# Interface changes in a minibinder against a putative DNA endonuclease VII

The target was the putative DNA endonuclease VII from Autographiviridae.

Target sequence: MSKPLQRIPRSQLLAVTMSILAKQGGKCPICCRMINTKVAGRSSDYVADHDHKTGEIRGVLHRSCNAAEGKVANAAGAWGAKSMAYEDIVPFVEGLVTYWKNAEKYGTGMMYPEHKTDEQKKAAASLKRRKAYAANKAKQKVKDNASKR

Starting binder: QPLTREENEAWRDLIRQLEILIKILGRQMAEAKKNGDSREVYEALKALSEENKRRVVETRRERQ

In silico complex, binder last:
Amino acid sequence: MSKPLQRIPRSQLLAVTMSILAKQGGKCPICCRMINTKVAGRSSDYVADHDHKTGEIRGVLHRSCNAAEGKVANAAGAWGAKSMAYEDIVPFVEGLVTYWKNAEKYGTGMMYPEHKTDEQKKAAASLKRRKAYAANKAKQKVKDNASKR
Amino acid sequence: QPLTREENEAWRDLIRQLEILIKILGRQMAEAKKNGDSREVYEALKALSEENKRRVVETRRERQ
């Protein structure tokens, strides 16, 4: 039989958060990098993550990693698994990671027709800058001529 | 493998935060007694304070 969750008052949340982070070795469990605890409150780099169904505090994450987790889960659920249940999202995300890791297995040796090389991107950007400069220069000439009246 | 400057700073900051919170919890325990709060409230604060003290000790040991 599982133990009921203990609700904590807000005044104790920071102490609980730091205790959890210490148990995690000072690291975010998603990216495995140290969490900066210098600043507390709404400006902090960390957040105590919780299960939205049960309220249970699960771990301490970088605020950015927490946001990324939410965006990945939402996209994976909405578009991949077509379910917002973690039981369905987790297998989809596992499949996605496996797909990425096996890139050589799925490589075809063929380039997509609309793909632009870095050189093609540089050339297009240069042309765009030249056209913008010329248009701005022509616009300035019109303004200058209008003021001569 | 030696830690980076950033990693060492993060470990130091974590210990500092735990030590500050131990002091804050001590004041909250004193306030709980003064206000006549229940034994359960006091014991919860005490347990959290002792947990944070353990975390300081263990965190320092892991850094040596």
């Amino acid at each position: 039989m599982s133990k009921p969750l203990q609700r904590i008052p807000r005044s104790q949340l920071l102490a609980v958060t730091m205790s959890i982070l210490a148990k995690q070795g000072g690291k975010c469990p998603i990216c495995c990098r140290m969490i900066n605890t210098k600043v507390a409150g709404r400006s902090s780099d960390y957040v105590a993550d919780h299960d939205h169904k049960t309220g249970e505090i699960r771990g301490v994450l970088h605020r950015s990693c927490n946001a990324a987790e939410g965006k990945v889960a939402n996209a994976a659920g909405a578009w991949g698994a077509k379910s917002m249940a973690y039981e369905d999202i987790v297998p989809f995300v596992e499949g996605l990671v496996t797909y990425w890791k096996n890139a050589e297995k799925y490589g075809t040796g063929m380039m997509y027709p609309e793909h632009k090389t870095d050189e093609q991107k540089k050339a297009a950007a240069s042309l765009k800058r030249r056209k913008a400069y010329a248009a701005n220069k022509a616009k300035q000439k019109v303004k200058d001529n209008a003021s001569k009246r | 493998q030696p830690l980076t400057r950033e990693e060492n700073e993060a470990w130091r900051d974590l210990i500092r935060q735990l030590e500050i919170l131990i002091k804050i919890l001590g004041r909250q325990m004193a306030e709980a007694k003064k206000n006549g709060d229940s034994r359960e409230v006091y014991e919860a604060l005490k347990a959290l304070s002792e947990e944070n003290k353990r975390r300081v000790v263990e965190t320092r040991r892991e850094r040596q």

Every structure and binding effect described here was computed, not measured.

## L48Y+E51Q

On the binder's second helix, L48 lay against target Q12, A15 and V16, while E51 hydrogen-bonded to target S19 and formed a salt bridge with K23. The L48Y+E51Q variant lost predicted affinity, so the starting design remained the parent, the best design so far. The variant had no reliable pose. Tyrosine may have crowded the target helix, and neutral glutamine could not preserve the salt bridge.

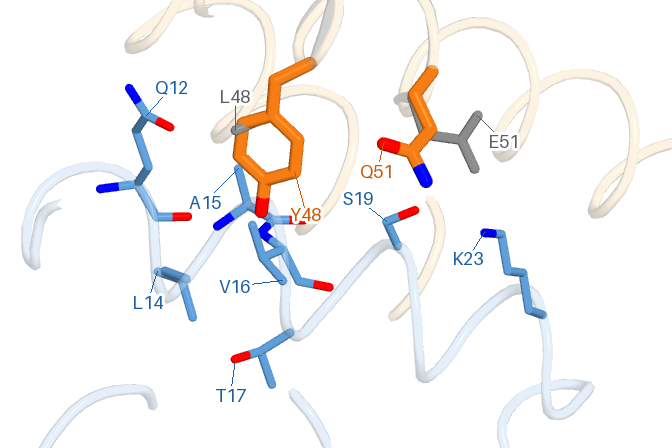
L48Y+E51Q laid onto the parent's pose, with old side chains gray, new ones orange and target residues, including Q12, A15, V16, S19 and K23, blue. Each close-up shows one of several predicted models, with close polar atoms joined by dashes; the description keeps to bonds found in a majority of the models.

## E7R

E7, early in the binder's first helix, rested on target M34. Predicted binding after E7R was reduced, and the parent was kept. The variant could not be placed with confidence, so contacts did not explain the cost of reversing this charge.

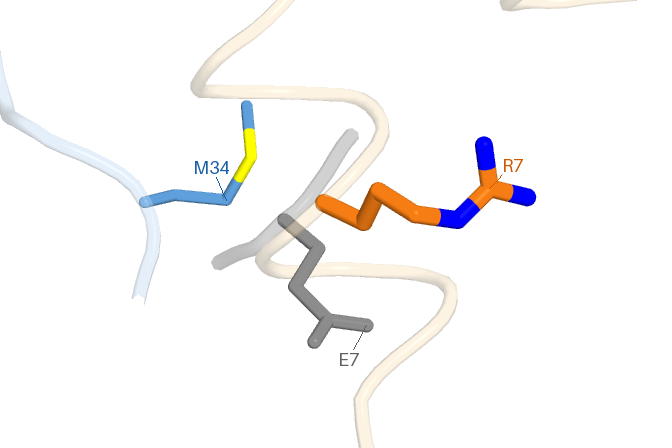
E7R overlaid on the parent's pose beside target M34.

## Q28Y

Farther along the first helix, binder Q28 only grazed target S11. Q28Y amounted to a predicted downgrade and was dropped. No dependable pose emerged, though a rigid aromatic ring may have fitted poorly at this edge.

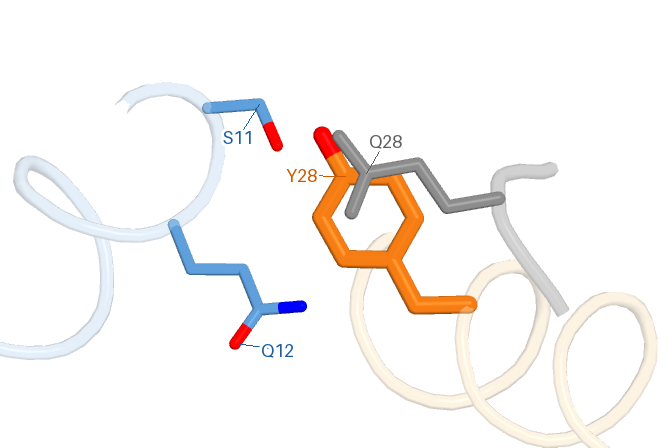
Q28Y near target S11 and Q12.

## R55D

Binder R55, on the second helix, lay against target S19, A22 and K23. Computationally, the binder carrying R55D bound more favorably than the parent and replaced it.

D55 still touched target S19 and A22, and added a hydrogen bond to S19 and a salt bridge with K23. Exchanging a positive charge for a negative one beside that lysine probably turned repulsion into attraction. Elsewhere, binder D13 met target K38 and binder N52 hydrogen-bonded to the backbone of target A15, while binder L25 loosened from A15 and binder E51 lost its bond to target S19.

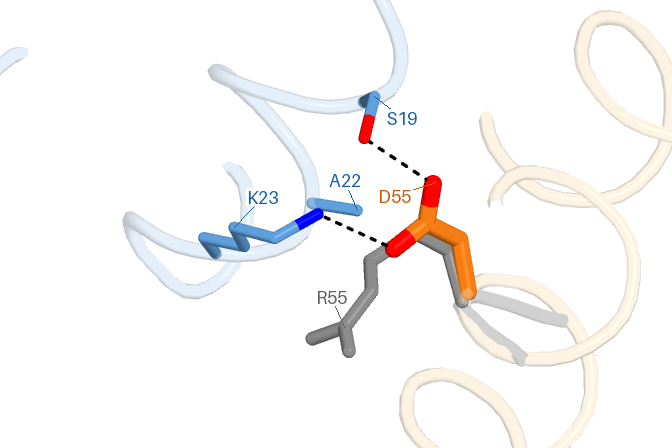
R55D with target S19, A22 and K23.

## Q28R

In the new parent, binder Q28 still only brushed target S11. The Q28R variant lost a great deal of predicted affinity and was discarded. Its placement was uncertain, but a long, positively charged side chain may have been hard to accommodate here.

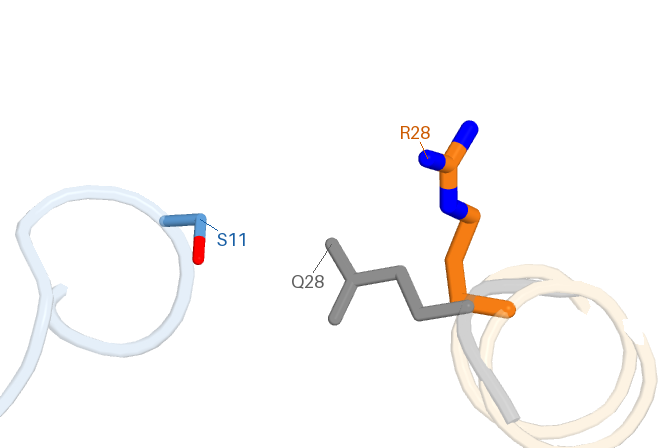
Q28R superimposed on the parent's pose near target S11.

## W11I+E62Q

Binder W11, on the first helix, contacted target G25 and M34, while binder E62, near the end of the second, skimmed target A22 and G25. Predicted binding after W11I+E62Q improved, and both changes were carried forward.

I11 kept the contact with target M34, and Q62 settled against target G25, hydrogen-bonding to its backbone. Binder L14 also reached target M18, although the backbone of binder D13 lost a hydrogen bond to target T37. A smaller hydrophobic group apparently sufficed at position 11, and glutamine can donate a hydrogen bond where charged glutamate cannot. Neither change was tested alone, so the credit could not be assigned.

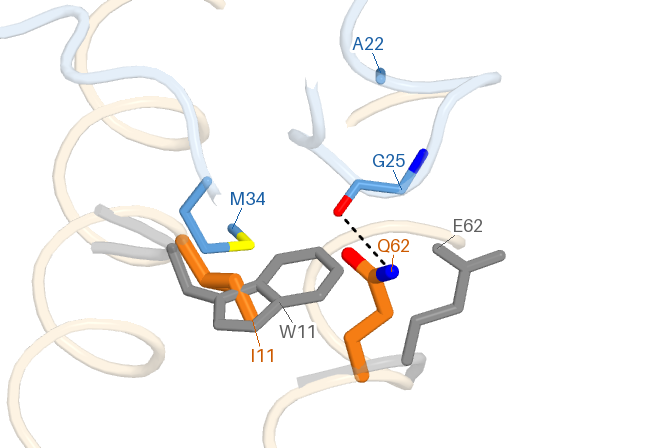
W11I+E62Q with target A22, G25 and M34.

## L18R+L25I

On the binder's first helix, L18 leaned on target M18 and L25 lightly touched target A15. L18R+L25I was a large predicted downgrade, and the parent stayed. No trustworthy pose was found. Putting a charge against methionine seemed the likelier problem, though isoleucine also favors helices less than leucine does.

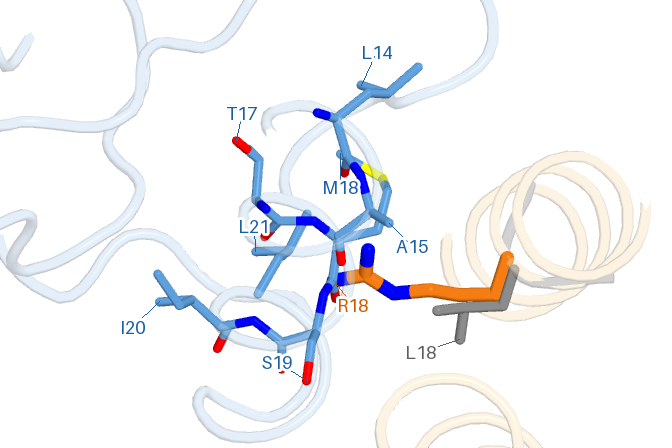
L18R laid onto the parent's pose among target residues including L14, A15, M18 and L21.

## D13M

Binder D13, on the first helix, made only glancing contact with target T37 and K38. Computationally, the D13M binder bound far less favorably than the parent and was set aside.

M13 lay against target N36 and K38, and its backbone hydrogen-bonded to target T37, while binder N52 lost its bond to target A15. These contacts did not readily explain so large a drop. Aspartate may have offered a useful attraction to target K38 that extra packing could not replace.

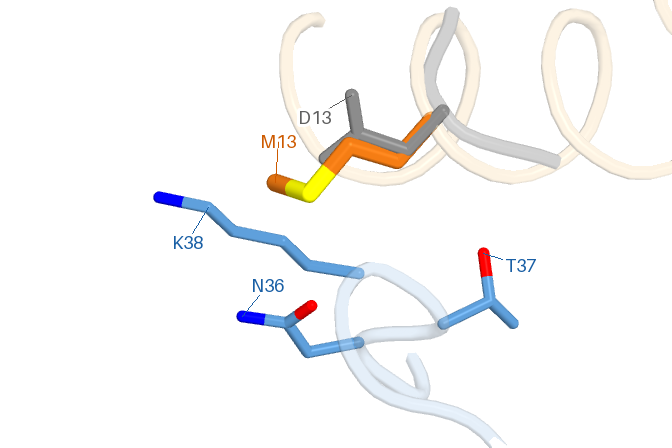
D13M beside target N36, T37 and K38.

## Q17E+L21A

Midway along the first helix, binder Q17 touched target M18 and T37 and hydrogen-bonded to the T37 backbone. Binder L21 covered target L14, A15 and M18. The Q17E+L21A variant lost much of its predicted affinity and was not kept.

The pose shifted: E17 retained only target M18, A21 touched target L14 and A15, and the backbone of binder L14 lost its bond to target T37. Removing glutamine's hydrogen-bond donor plausibly released this target loop, although the alanine could have contributed.

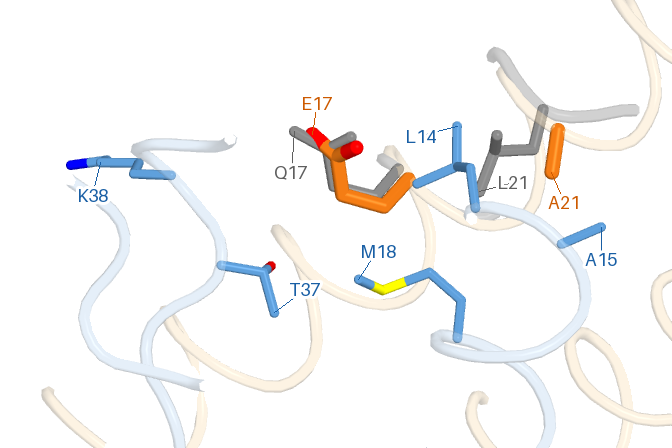
Q17E+L21A with target L14, A15, M18, T37 and K38.

## L18R+N52D

Binder L18 sat against target M18, and binder N52, on the second helix, hydrogen-bonded to the backbone of target A15. Predicted binding after L18R+N52D fell sharply, leaving the parent in place. The pose was unresolved. Both variants containing L18R had now fared badly, suggesting that the M18 patch disfavored charge, but aspartate also lacked asparagine's ability to donate a hydrogen bond.

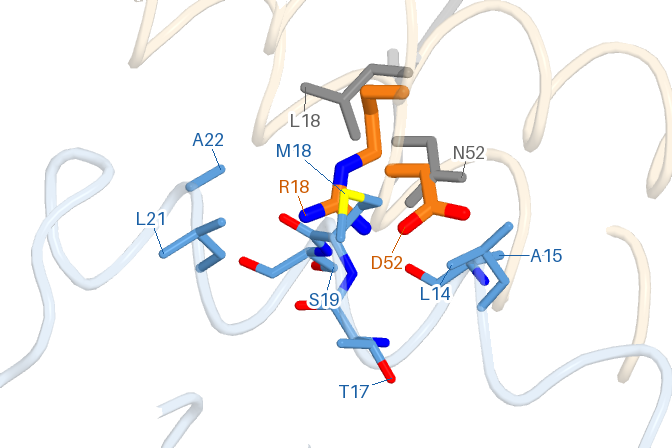
L18R+N52D overlaid on the parent's pose near target A15, M18, S19 and A22.

## I11S+D55E

Binder I11 contacted target M34, while binder D55 engaged target S19, A22 and K23. I11S+D55E counted as a severe predicted downgrade and was rejected. Without a reliable pose, the cause stayed open. Serine may have offered M34 too little hydrophobic surface, or the longer glutamate may have misplaced an otherwise suitable charge.

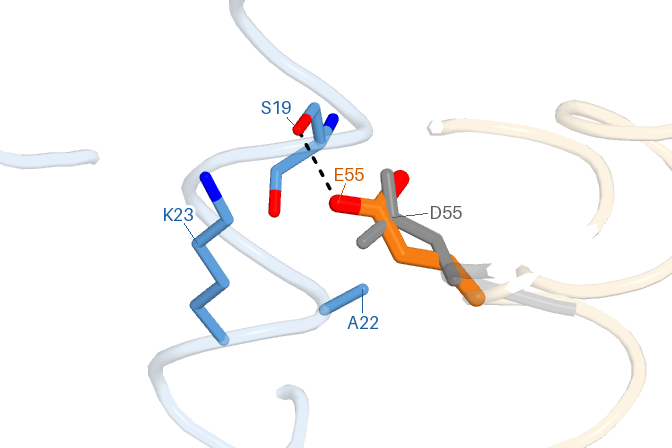
D55E with target S19, A22 and K23.

## Q28L+Q62M

Binder Q28 scarcely reached target S11, and binder Q62 touched target G25 and bonded to its backbone. Computationally, the Q28L+Q62M binder bound comparably to the parent, which was retained. L28 made no lasting target contact, and M62 stayed against G25 without the hydrogen bond. That bond therefore seemed dispensable, unless the changes offset each other.

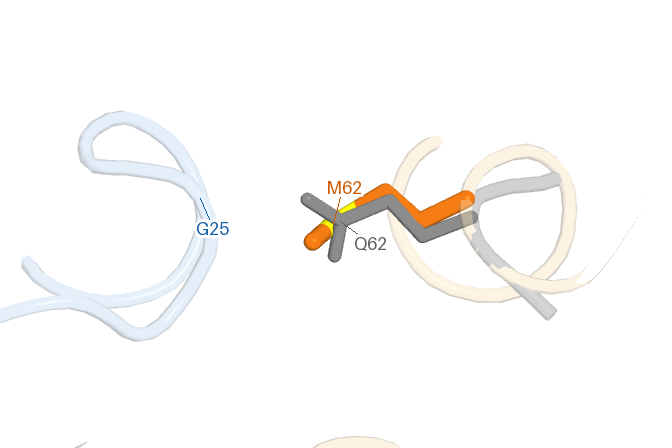
Q62M beside target G25.

## L21A+L45T

Binder L21 covered target L14, A15 and M18, and binder L45, on the second helix, rested on target Q12. The L21A+L45T variant gained predicted affinity and became the parent.

A21 kept target L14 and A15, and T45 hydrogen-bonded to target Q12. Binder L25 now pressed against target Q12 and A15, and binder Q28 bonded to the backbone of target S11. Alanine may have let the helix settle closer while threonine gave Q12 a polar partner, but their effects were not separated. Because L21A was tolerated here, Q17E became the likelier cause of the loss with Q17E+L21A.

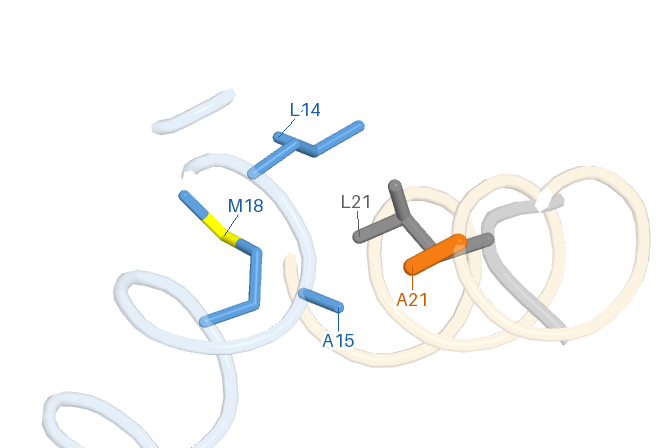
L21A with target L14, A15 and M18.

## L48P

Binder L48 still lay across target Q12, A15 and V16. Predicted binding after L48P was greatly reduced, and the change was dropped. No convincing pose emerged. Proline lacks the backbone amide hydrogen that a helix needs, so it probably distorted the second helix as well as removing leucine's packing.

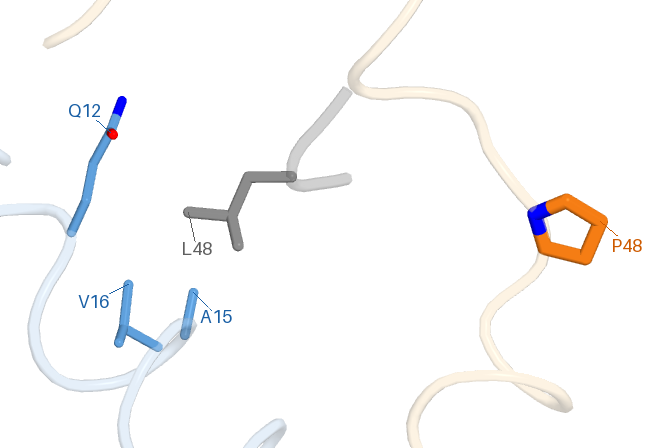
L48P superimposed on the parent's pose beside target Q12, A15 and V16.

## L14F+Q28A

Binder L14 nestled among target M18, L21 and A22, its backbone bonded to target T37. Binder Q28 by now hydrogen-bonded to target S11 and Q12. L14F+Q28A was a major predicted downgrade, so the parent stood. The variant's position was uncertain. Phenylalanine may have overfilled the leucine's site, and alanine could not supply glutamine's side-chain bonds; either could have mattered.

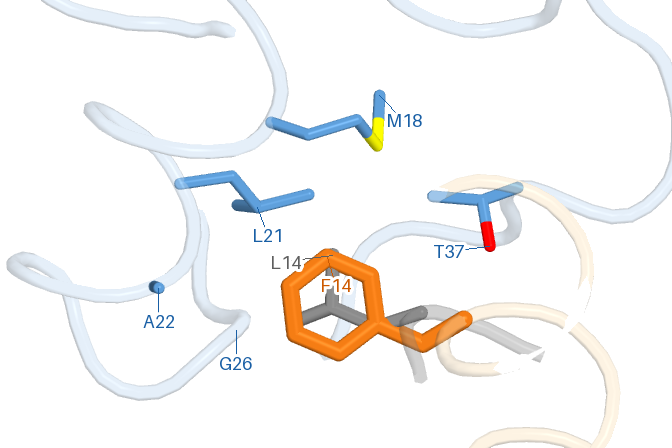
L14F among target M18, L21, A22, G26 and T37.

## E51Y

Binder E51 formed a salt bridge with target K23. Computationally, the E51Y binder bound much less favorably than the parent and was not adopted. It gave no reliable pose, but the likely cost was the lost negative charge, consistent with the earlier variant containing E51Q.

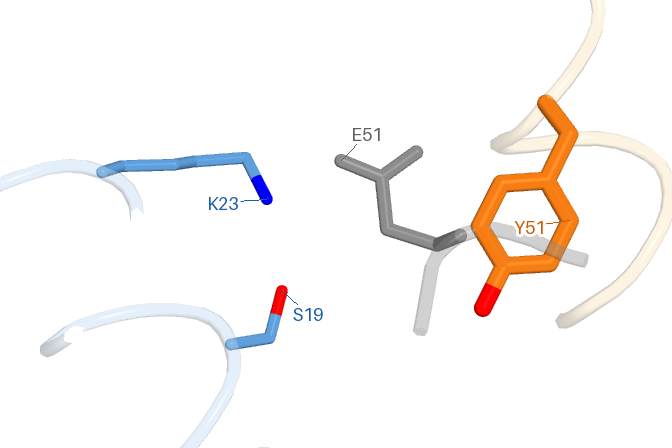
E51Y laid onto the parent's pose near target S19 and K23.

## What this target wants from a binder

The best design carried W11I+L21A+L45T+R55D+E62Q. It had a confidently modelled interface and was predicted to bind far better than the start.

Its sequence: QPLTREENEAIRDLIRQLEIAIKILGRQMAEAKKNGDSREVYEATKALSEENKRDVVETRRQRQ

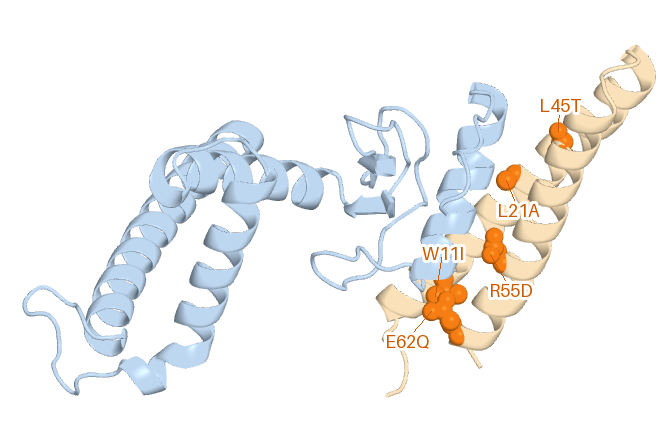
The whole final complex, with the target pale blue, the binder pale orange and side chains that differ from the start as orange spheres.

The predictions favored a hydrophobic center of modestly sized side chains: binder L14 and L18 against target M18, binder A21, L25 and L48 around target A15, and binder I11 on target M34. Around it they favored matched polar groups, above all acidic binder E51 and D55 beside target K23. The amide of binder Q17 suited the backbone of target T37, and binder Q28 and T45 supplied hydrogen bonds around target S11 and Q12. Binder position 62 appeared more permissive.

The predictions argued against arginine at binder positions 7, 28 and 55, tyrosine at 28 and 51, methionine in place of D13, and proline at 48. On evidence from paired changes only, they also discouraged charge at binder positions 17 and 18 and aromatic bulk at 14 and 48.